The target is a YdhG-like domain-containing protein from Bacillota.

Target sequence: MVKTTYRTIQDYVQGCDEEYRGRIQDILSICRELVPDAEEKISWGLPTFLYHGYLVQVGQCKGYIGFYPGDDAIREFQEELASYKCTKTAIHLPLHEKLPLALIRRILIFCKEYNETHD

Starting binder sequence: MSEEDKKEVMENLEFMGENMAALDRAISLLMDDLEKTKDPEKKRLLEEAISLYEDIMANPSIYSPELKERIKEIARQALAIN

Folding the sequences together gives this model.
């Protein structure tokens, strides 16, 4: 199976399966609202935001949305993430469950402030 | 882990360096298998593969084709154990 690599976040979103597209757009919108100065790019095939260093990635995975705020954020929010499958750097957001938009917002605020104070 | 899942793992590991979502999916499946594993050697191999993967995710600049092949071989060995 050949995975397509897109050059822009807009093209990535258009290439997503339909049931993922709106959820990924919701997360992208929060990133843009909270960190309007972030640089946007595709890195390792995923929408990536940079702001005083690595901020976050997000993408379509089989059966879930991968949300990649990094290990500092996952450690900080580990109690609230207890019901989600996580790796050291990733949060798996099940495709057929309501997105925890309030939690996602709080994580992104943490990441933004962390990068501002540790640049 | 089913033979279908094993095939999916190895197919997705081919995208290391190119597609983070495929790599993350492969590791997610290995983590599920680790949770069910009782064999000490299989457990050690799964932990090693997952740890190397997480090192790459935390610092992609350490990635190399050689590291990819090392992770693939470790995963292959782990999945050969029941």
């Amino acid at each position: 199976m050949v995975k397509t690599t897109y050059r822009t976040i807009q093209d990535y979103v258009q290439g997503c399966d339909e049931e993922y597209r709106g959820r990924i757009q919701d997360i992208l919108s929060i990133c843009r609202e909270l960190v309007p100065d972030a640089e946007e790019k595709i890195s390792w095939g995923l929408p990536t935001f940079l702001y005083h260093g690595y901020l976050v990635q997000v993408g379509q995975c089989k059966g879930y949305i991968g949300f990649y705020p990094g290990d500092d954020a996952i450690r900080e929010f580990q109690e609230e993430l207890a019901s989600y499958k996580c790796t050291k750097t990733a949060i798996h957001l099940p495709l057929h469950e309501k997105l925890p938009l309030a939690l996602i917002r709080r994580i992104l605020i943490f990441c933004k402030e962390y990068n501002e104070t540790h640049d | 882990m089913s033979e279908e899942d094993k095939k999916e793992v190895m197919e997705n590991l081919e995208f290391m360096g190119e597609n983070m979502a495929a790599l993350d999916r492969a590791i997610s499946l290995l983590m599920d298998d680790l949770e069910k594993t009782k064999d000490p050697e299989k457990k050690r191999l799964l932990e090693e593969a997952i740890s190397l993967y997480e090192d790459i995710m935390a610092n992609p600049s350490i990635y190399s084709p050689e590291l990819k092949e090392r992770i693939k071989e470790i995963a292959r060995q782990a999945l050969a154990i029941n």

The structures and effects on binding described here all came from computation, not from experiments.

The first variant, F15Y, scored about level with the starting design. F15, in the binder's first helix, had rested against the target's V2 and K3. Tyrosine kept the aromatic ring and added a hydroxyl, but it touched only V2 and formed no hydrogen bond with the target. The starting design remained the running best.

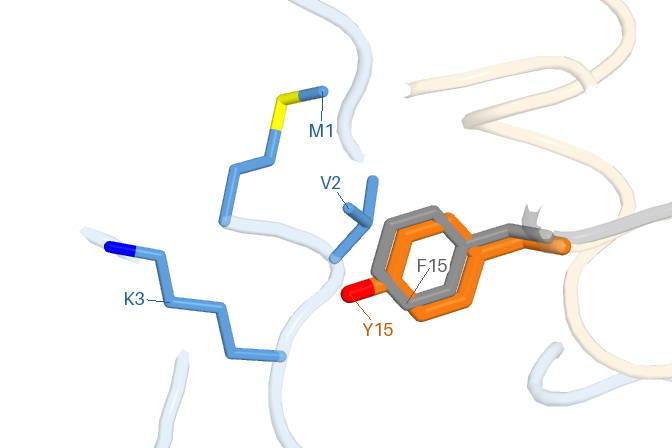
F15Y beside the target's M1, V2 and K3, with the old side chain in gray, the new one in orange and target residues in blue. Here and below, any dashes link polar atoms that lie close in one sampled model; only those that persist from model to model count as bonds in the text.

F15Y+S28N was predicted to bind worse. Y15 again touched only the target's V2. In the binder's second helix, S28 had hydrogen-bonded to the target's K85 through both backbone and side chain. Asparagine lost the backbone bond, though it still bonded to K85 and lay against the target's Y64, K85 and H92. Since F15Y alone was neutral, the cost probably came from S28N or from the pairing.

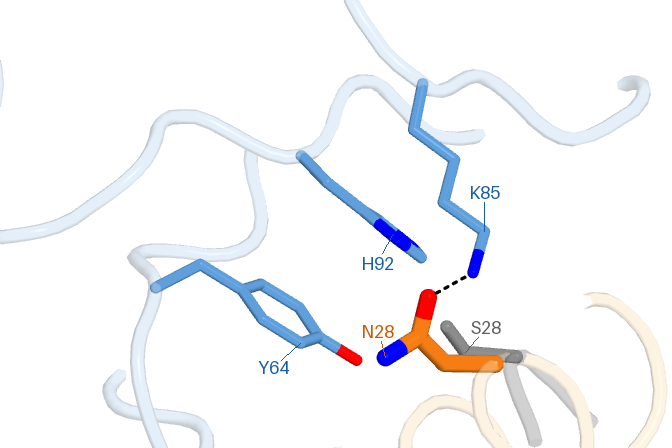
S28N with the target's Y64, K85 and H92.

E8R scored far below the running best. E8, in the first helix, had formed a salt bridge with the target's K62, and with arginine there the binder had no reliable placement. The likely reason is that reversing the charge turned attraction to the lysine into repulsion.

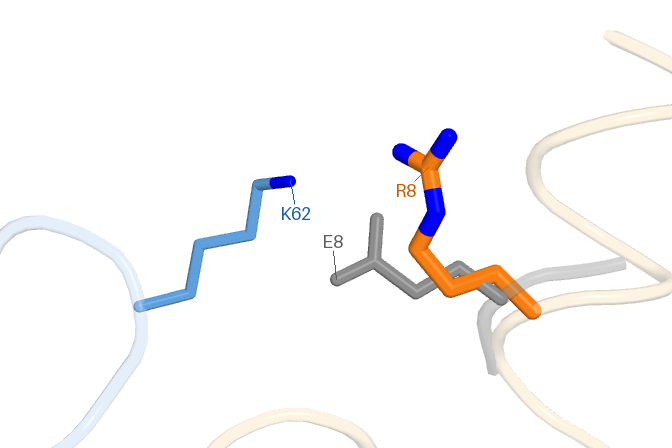
E8R next to the target's K62.

With M20I+D24F, predicted binding was much worse. Both positions lie in the second helix. M20 had nestled against the target's W44 and L46 and shared a backbone hydrogen bond with W44, while D24 had hydrogen-bonded to Y64, Y68 and H92 on the target's strands. Isoleucine branches close to the backbone, and phenylalanine has no polar group to offer. Either could have contributed, and no convincing complex emerged.

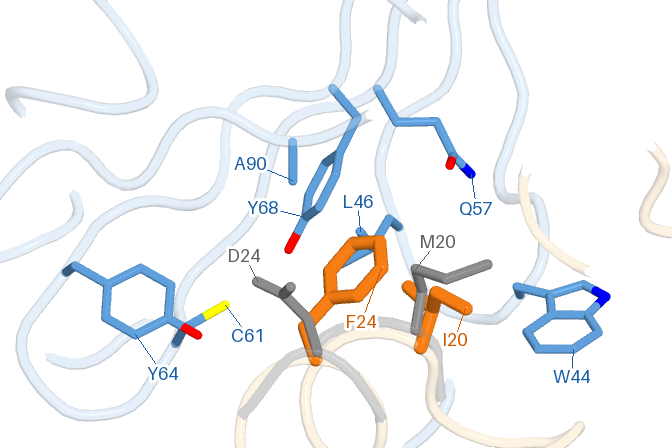
M20I+D24F laid onto the earlier design's pose, with target residues including W44, L46, Y64 and Y68.

N19R+E54W also fell far below the running best, leaving the binder's position uncertain. N19, in the loop before the second helix, had leaned on the target's K3. E54, in the third helix, had touched the target's K88 and hydrogen-bonded to its backbone. The pair put a positive charge near one lysine and removed a negative charge near another, though their effects could not be separated.

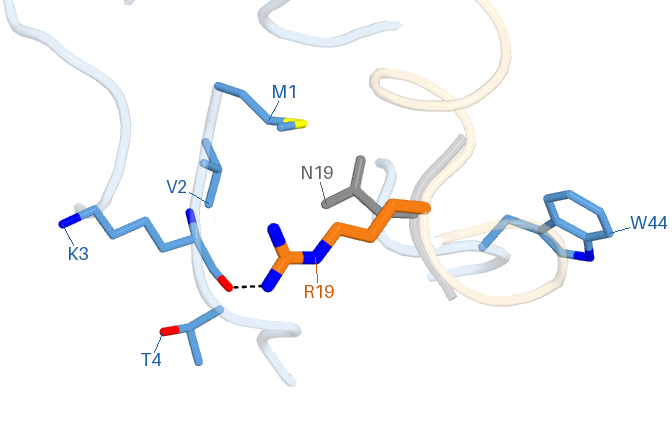
N19R near the target's M1, V2, K3, T4 and W44.

D24W was predicted to bind far worse, and the variant found no settled position. Aspartate's small carboxylate had suited the polar groups of the target's Y64, Y68 and H92. Tryptophan is much larger and cannot accept hydrogen bonds as a carboxylate does, so it probably both crowded the site and broke its network.

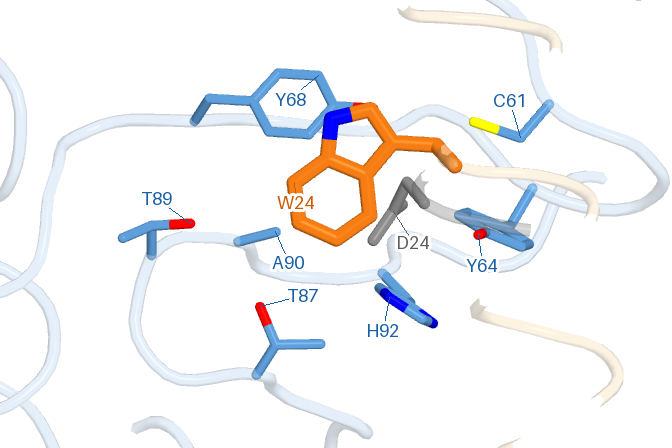
D24W among target residues including Y64, Y68 and H92.

D24Y scored far lower than the running best too, with no dependable docking. Tyrosine can form hydrogen bonds, but its hydroxyl sits at the far end of a ring, presumably too far out to replace the bonds aspartate had made to the target's Y64, Y68 and H92.

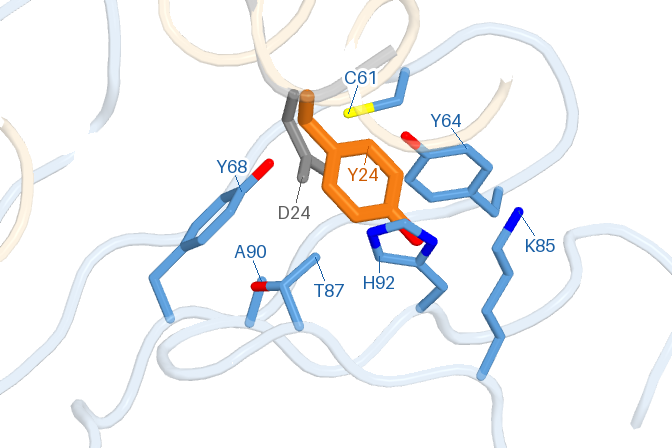
D24Y laid onto the earlier design's pose, with target residues including Y64, Y68 and H92.

For D24N, the prediction was again much worse binding and an unresolved complex. Asparagine is almost the same size as aspartate, so bulk could not explain every loss at this position. Its amide removes the charge and swaps an accepting oxygen for a donating NH2 group. The target's tyrosines and histidine appeared to need the carboxylate itself.

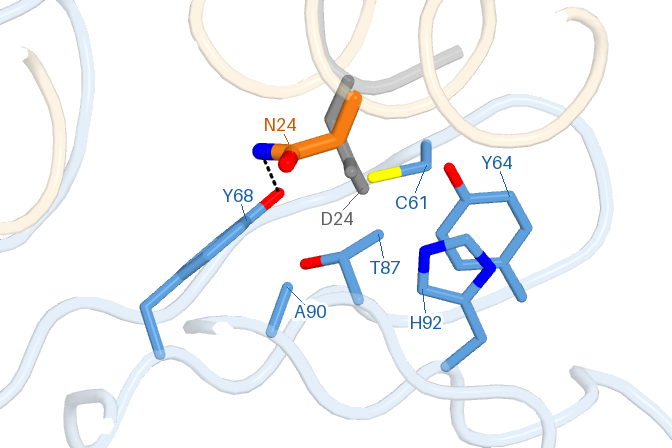
D24N and nearby target residues, among them Y64, Y68 and H92.

D24W+R25Y landed far below the running best. R25, in the second helix, had pressed against the target's K62, bringing like charges close together. Tyrosine removed that charge, but the binder could not be placed with confidence. D24W had produced the same result alone, so the variant said little about position 25.

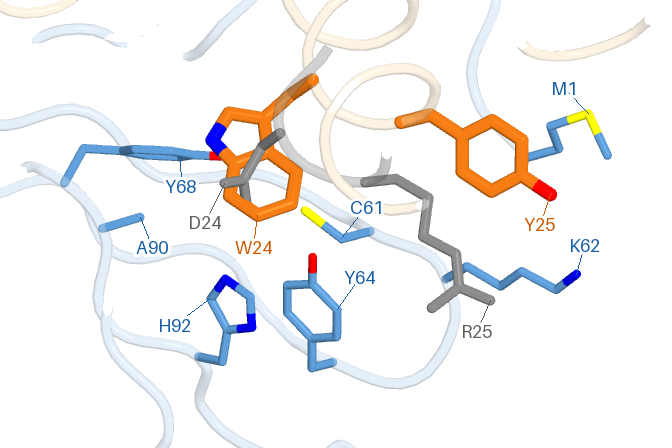
D24W+R25Y with target residues including K62, Y64, Y68 and H92.

E18D+D24F was predicted to bind much worse and gave no trustworthy arrangement. The binder's loop residue E18 had only grazed the target's T5, W44 and G45, and aspartate shortened it while keeping its charge. Given the other results at position 24, the loss of its carboxylate was the likelier cause, although neither change was tested alone.

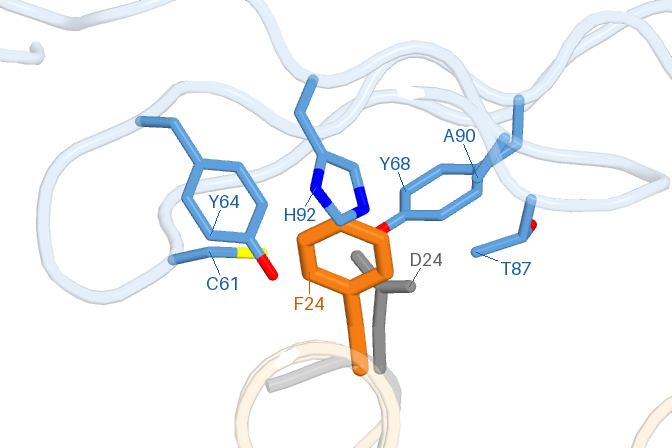
D24F laid onto the earlier design's pose, near target residues including Y64, Y68 and H92.

R25E scored far above the running best. Where arginine had held a positive charge beside the target's K62, glutamate formed a salt bridge with the target's K3, hydrogen-bonded to the backbone of K62 and fitted against C61 and K62. Replacing repulsion with attraction between these lysines plausibly explained the gain, which came even though the binder's M31 lost contact with the target's T87. This variant became the running best, and E25 was carried forward.

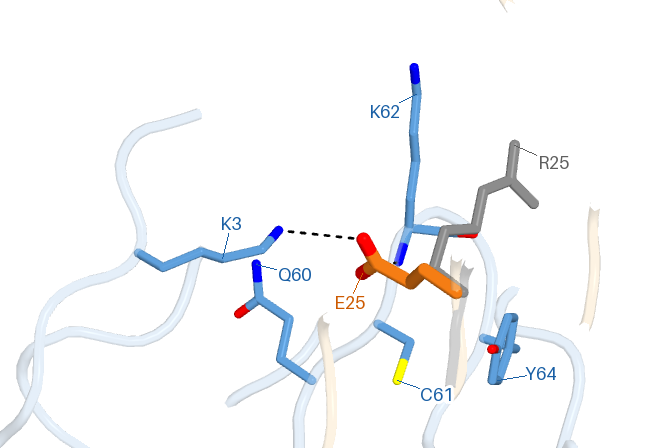
R25E with the target's K3, Q60, C61, K62 and Y64.

On this new background, S28N left predicted binding essentially unchanged. Asparagine kept both kinds of hydrogen bond that serine had made to the target's K85, added one to H92 and lay against Y64, K85 and H92. Elsewhere, the binder's M31 and Y53 gained contact with the target's T87, while the binder's L23 came away from the target's W44. The extra contacts brought no net benefit, and S28 stayed.

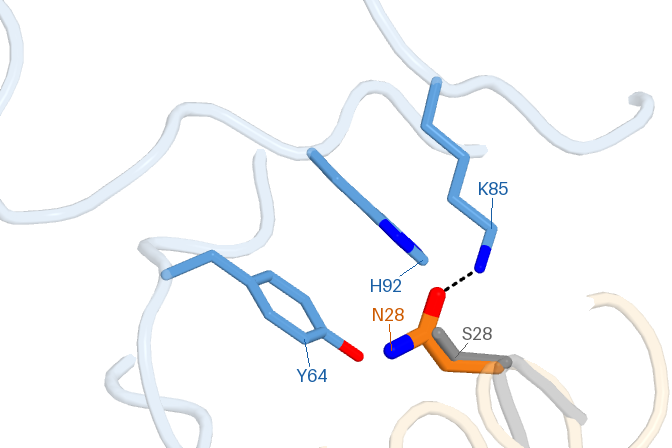
S28N beside the target's Y64, K85 and H92.

A22M+I27Q, both in the second helix, scored well below the running best, a large drop. A22 had sat against the target's K3, whereas the longer methionine merely brushed M1. Glutamine at 27 made fuller contact with the target's T87 than isoleucine had, and the binder's M31 reached T87 too, but the binder's E54 lost its hydrogen bond to the target's K88 backbone. The losses at K3 and K88 may have outweighed the gains, though neither change could be singled out.

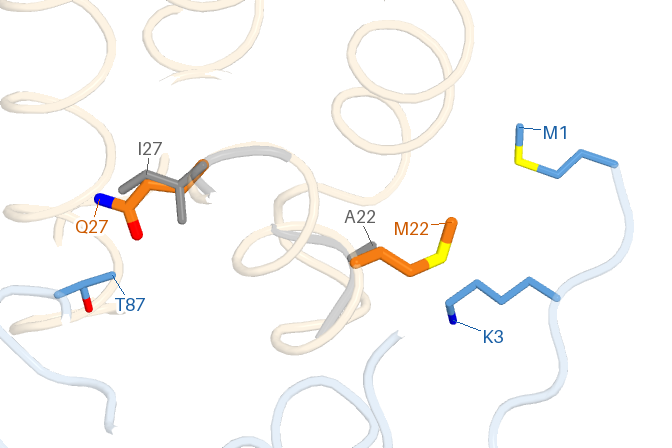
A22M+I27Q with the target's M1, K3 and T87.

D24G+D55P was predicted to bind far worse, with no clear binding mode. Glycine removed the side chain that bonded to the target's Y64, Y68 and H92. Proline removed a salt bridge between D55, in the third helix, and the target's K88. Both residues also tend to destabilize helices, so the pair may have harmed the fold as well as the interface.

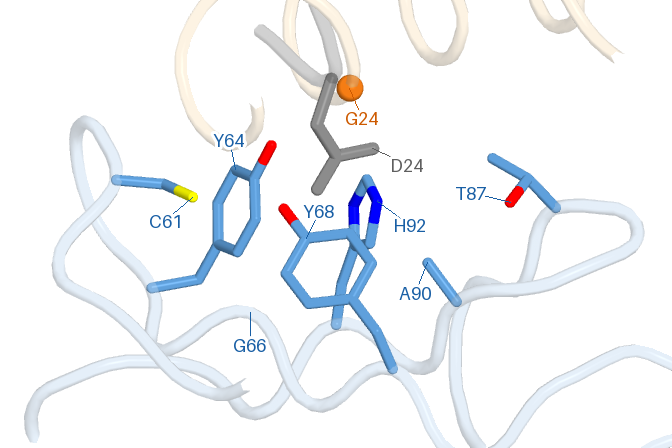
D24G amid target residues including Y64, Y68 and H92.

E18T made no real difference to the score. In the running best, this loop position hydrogen-bonded to the target's G45 backbone to backbone, and threonine did the same. A main-chain contact can survive a change of side chain, which probably explained the tolerance. E18 was retained.

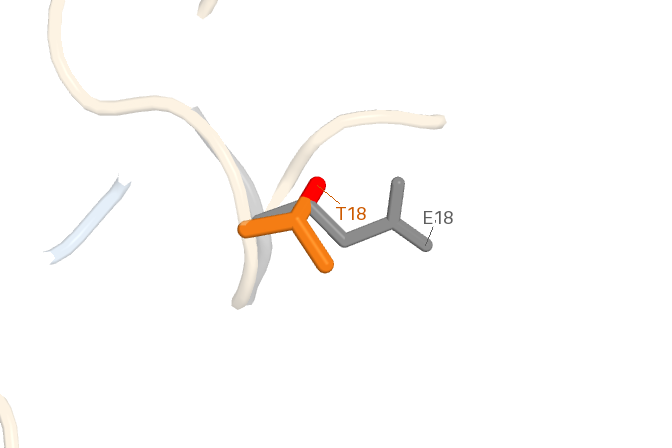
E18T, with no target residue close enough to be drawn.

E25A dropped the score far below the running best. Alanine gave up the salt bridge to the target's K3, the hydrogen bond to the K62 backbone and the packing against C61 and K62, keeping only a glancing contact with Y64. The binder's D24 also stopped packing against that tyrosine. Since alanine carries no repelling charge, the result suggested that glutamate did more than relieve arginine's repulsion: its own contacts mattered.

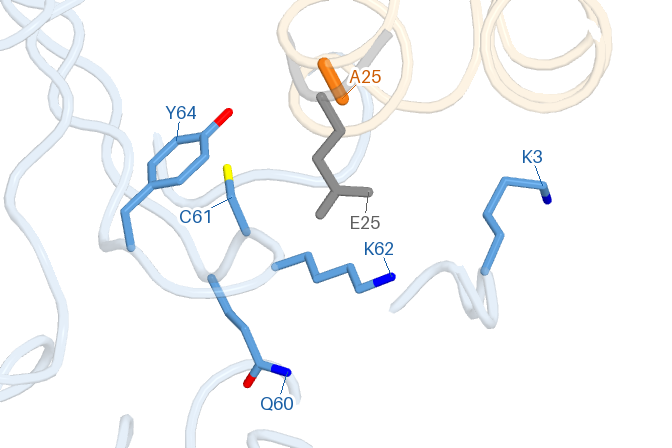
E25A with the target's K3, Q60, C61, K62 and Y64.

With A21F, the binder was predicted to bind much worse and had no well-defined position. A21, in the second helix, had lightly touched the target's L46, Q60, C61 and Y68. Such faint contacts can look like an empty pocket, but the space was probably too tight for a phenyl ring.

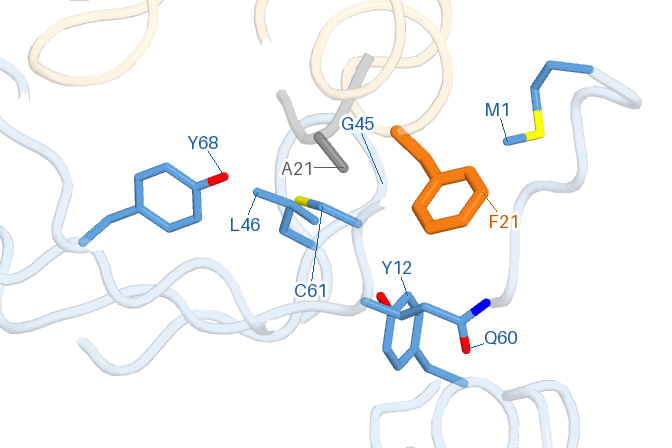
A21F among target residues including L46, Q60, C61 and Y68.

F15Y+Y53M scored far above the running best. F15 had rested against the target's K3, and tyrosine kept that contact while adding a hydrogen bond to the K3 backbone. Position 53, in the third helix, had no consistent target contact as either tyrosine or methionine. Elsewhere, the binder's A21 settled against the target's L46, and the binder's L23 left the target's W44.

The new bond may have helped, but F15Y alone had been neutral in the starting design, where that bond was absent. Y53M might have acted through the binder's own packing, which the target contacts could not show. Neither change earned the credit alone, and both were carried forward in the new running best.

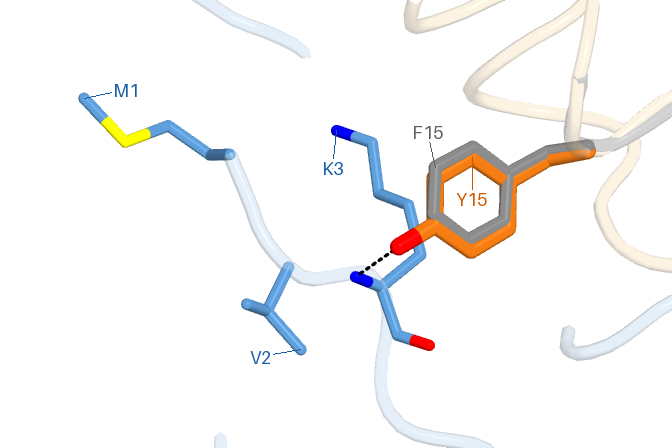
F15Y beside the target's M1, V2 and K3.

E54M+Y63D was predicted to bind far worse. E54 had touched the target's T87 and K88 and hydrogen-bonded to the K88 backbone, while methionine kept only the T87 contact. The binder's loop residue Y63 had lain against the target's W44, which the short, charged aspartate hardly reached. The binder's A21 also lost its packing with the target's L46. Both changes gave up contacts, so either could have driven the decline.

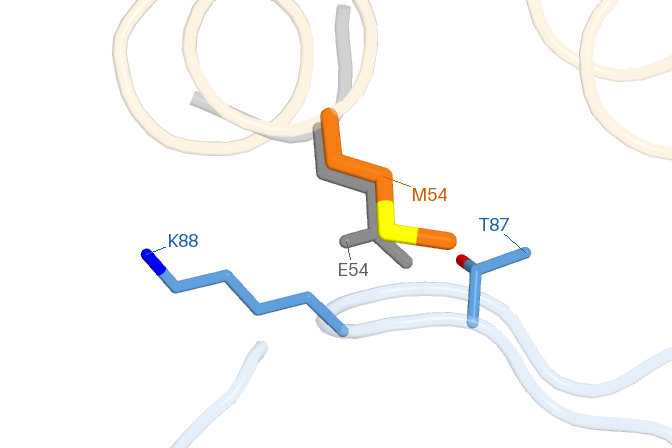
E54M with the target's T87 and K88.

The best design overall carried F15Y, R25E and Y53M. It scored far above the starting design, and its interface was predicted with confidence.

Final binder sequence: MSEEDKKEVMENLEYMGENMAALDEAISLLMDDLEKTKDPEKKRLLEEAISLMEDIMANPSIYSPELKERIKEIARQALAIN

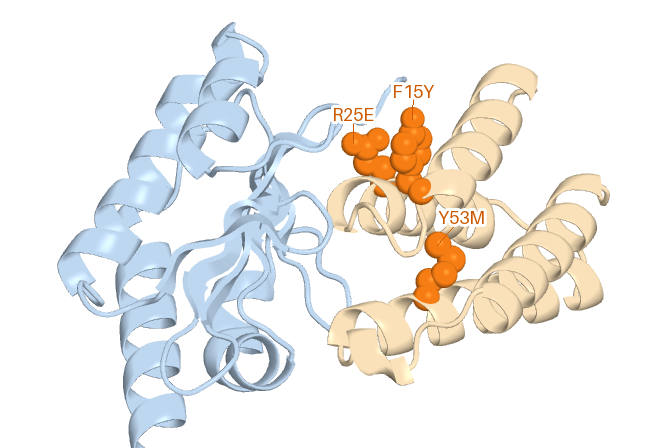
The whole final complex, with the target in pale blue, the binder in pale orange and the side chains that differ from the start as orange spheres.

Against this target, the predictions favored well-placed acidic side chains. Binder position 24 needed aspartate facing the target's Y64, Y68 and H92, and even asparagine was no substitute. Position 25 did best with glutamate between the target's K3 and K62, and position 8 preferred glutamate to arginine beside K62. The binder's D32 and D55 extended the pattern with salt bridges to the target's K85 and K88, and the binder's E54 bonded to the K88 backbone, although none of these was changed alone.

The main nonpolar contacts were the binder's M20, I56, P60 and Y63 around the target's W44, and the binder's M57 against the target's Y68. The predictions also favored a small residue at binder position 21, and tyrosine at 15 together with methionine at 53. Position 18 tolerated threonine, while asparagine at 28 offered no advantage over serine. The features to avoid were positive charges near the target's lysines, a bulky ring at 21 and loss of the carboxylate at 24 or 25.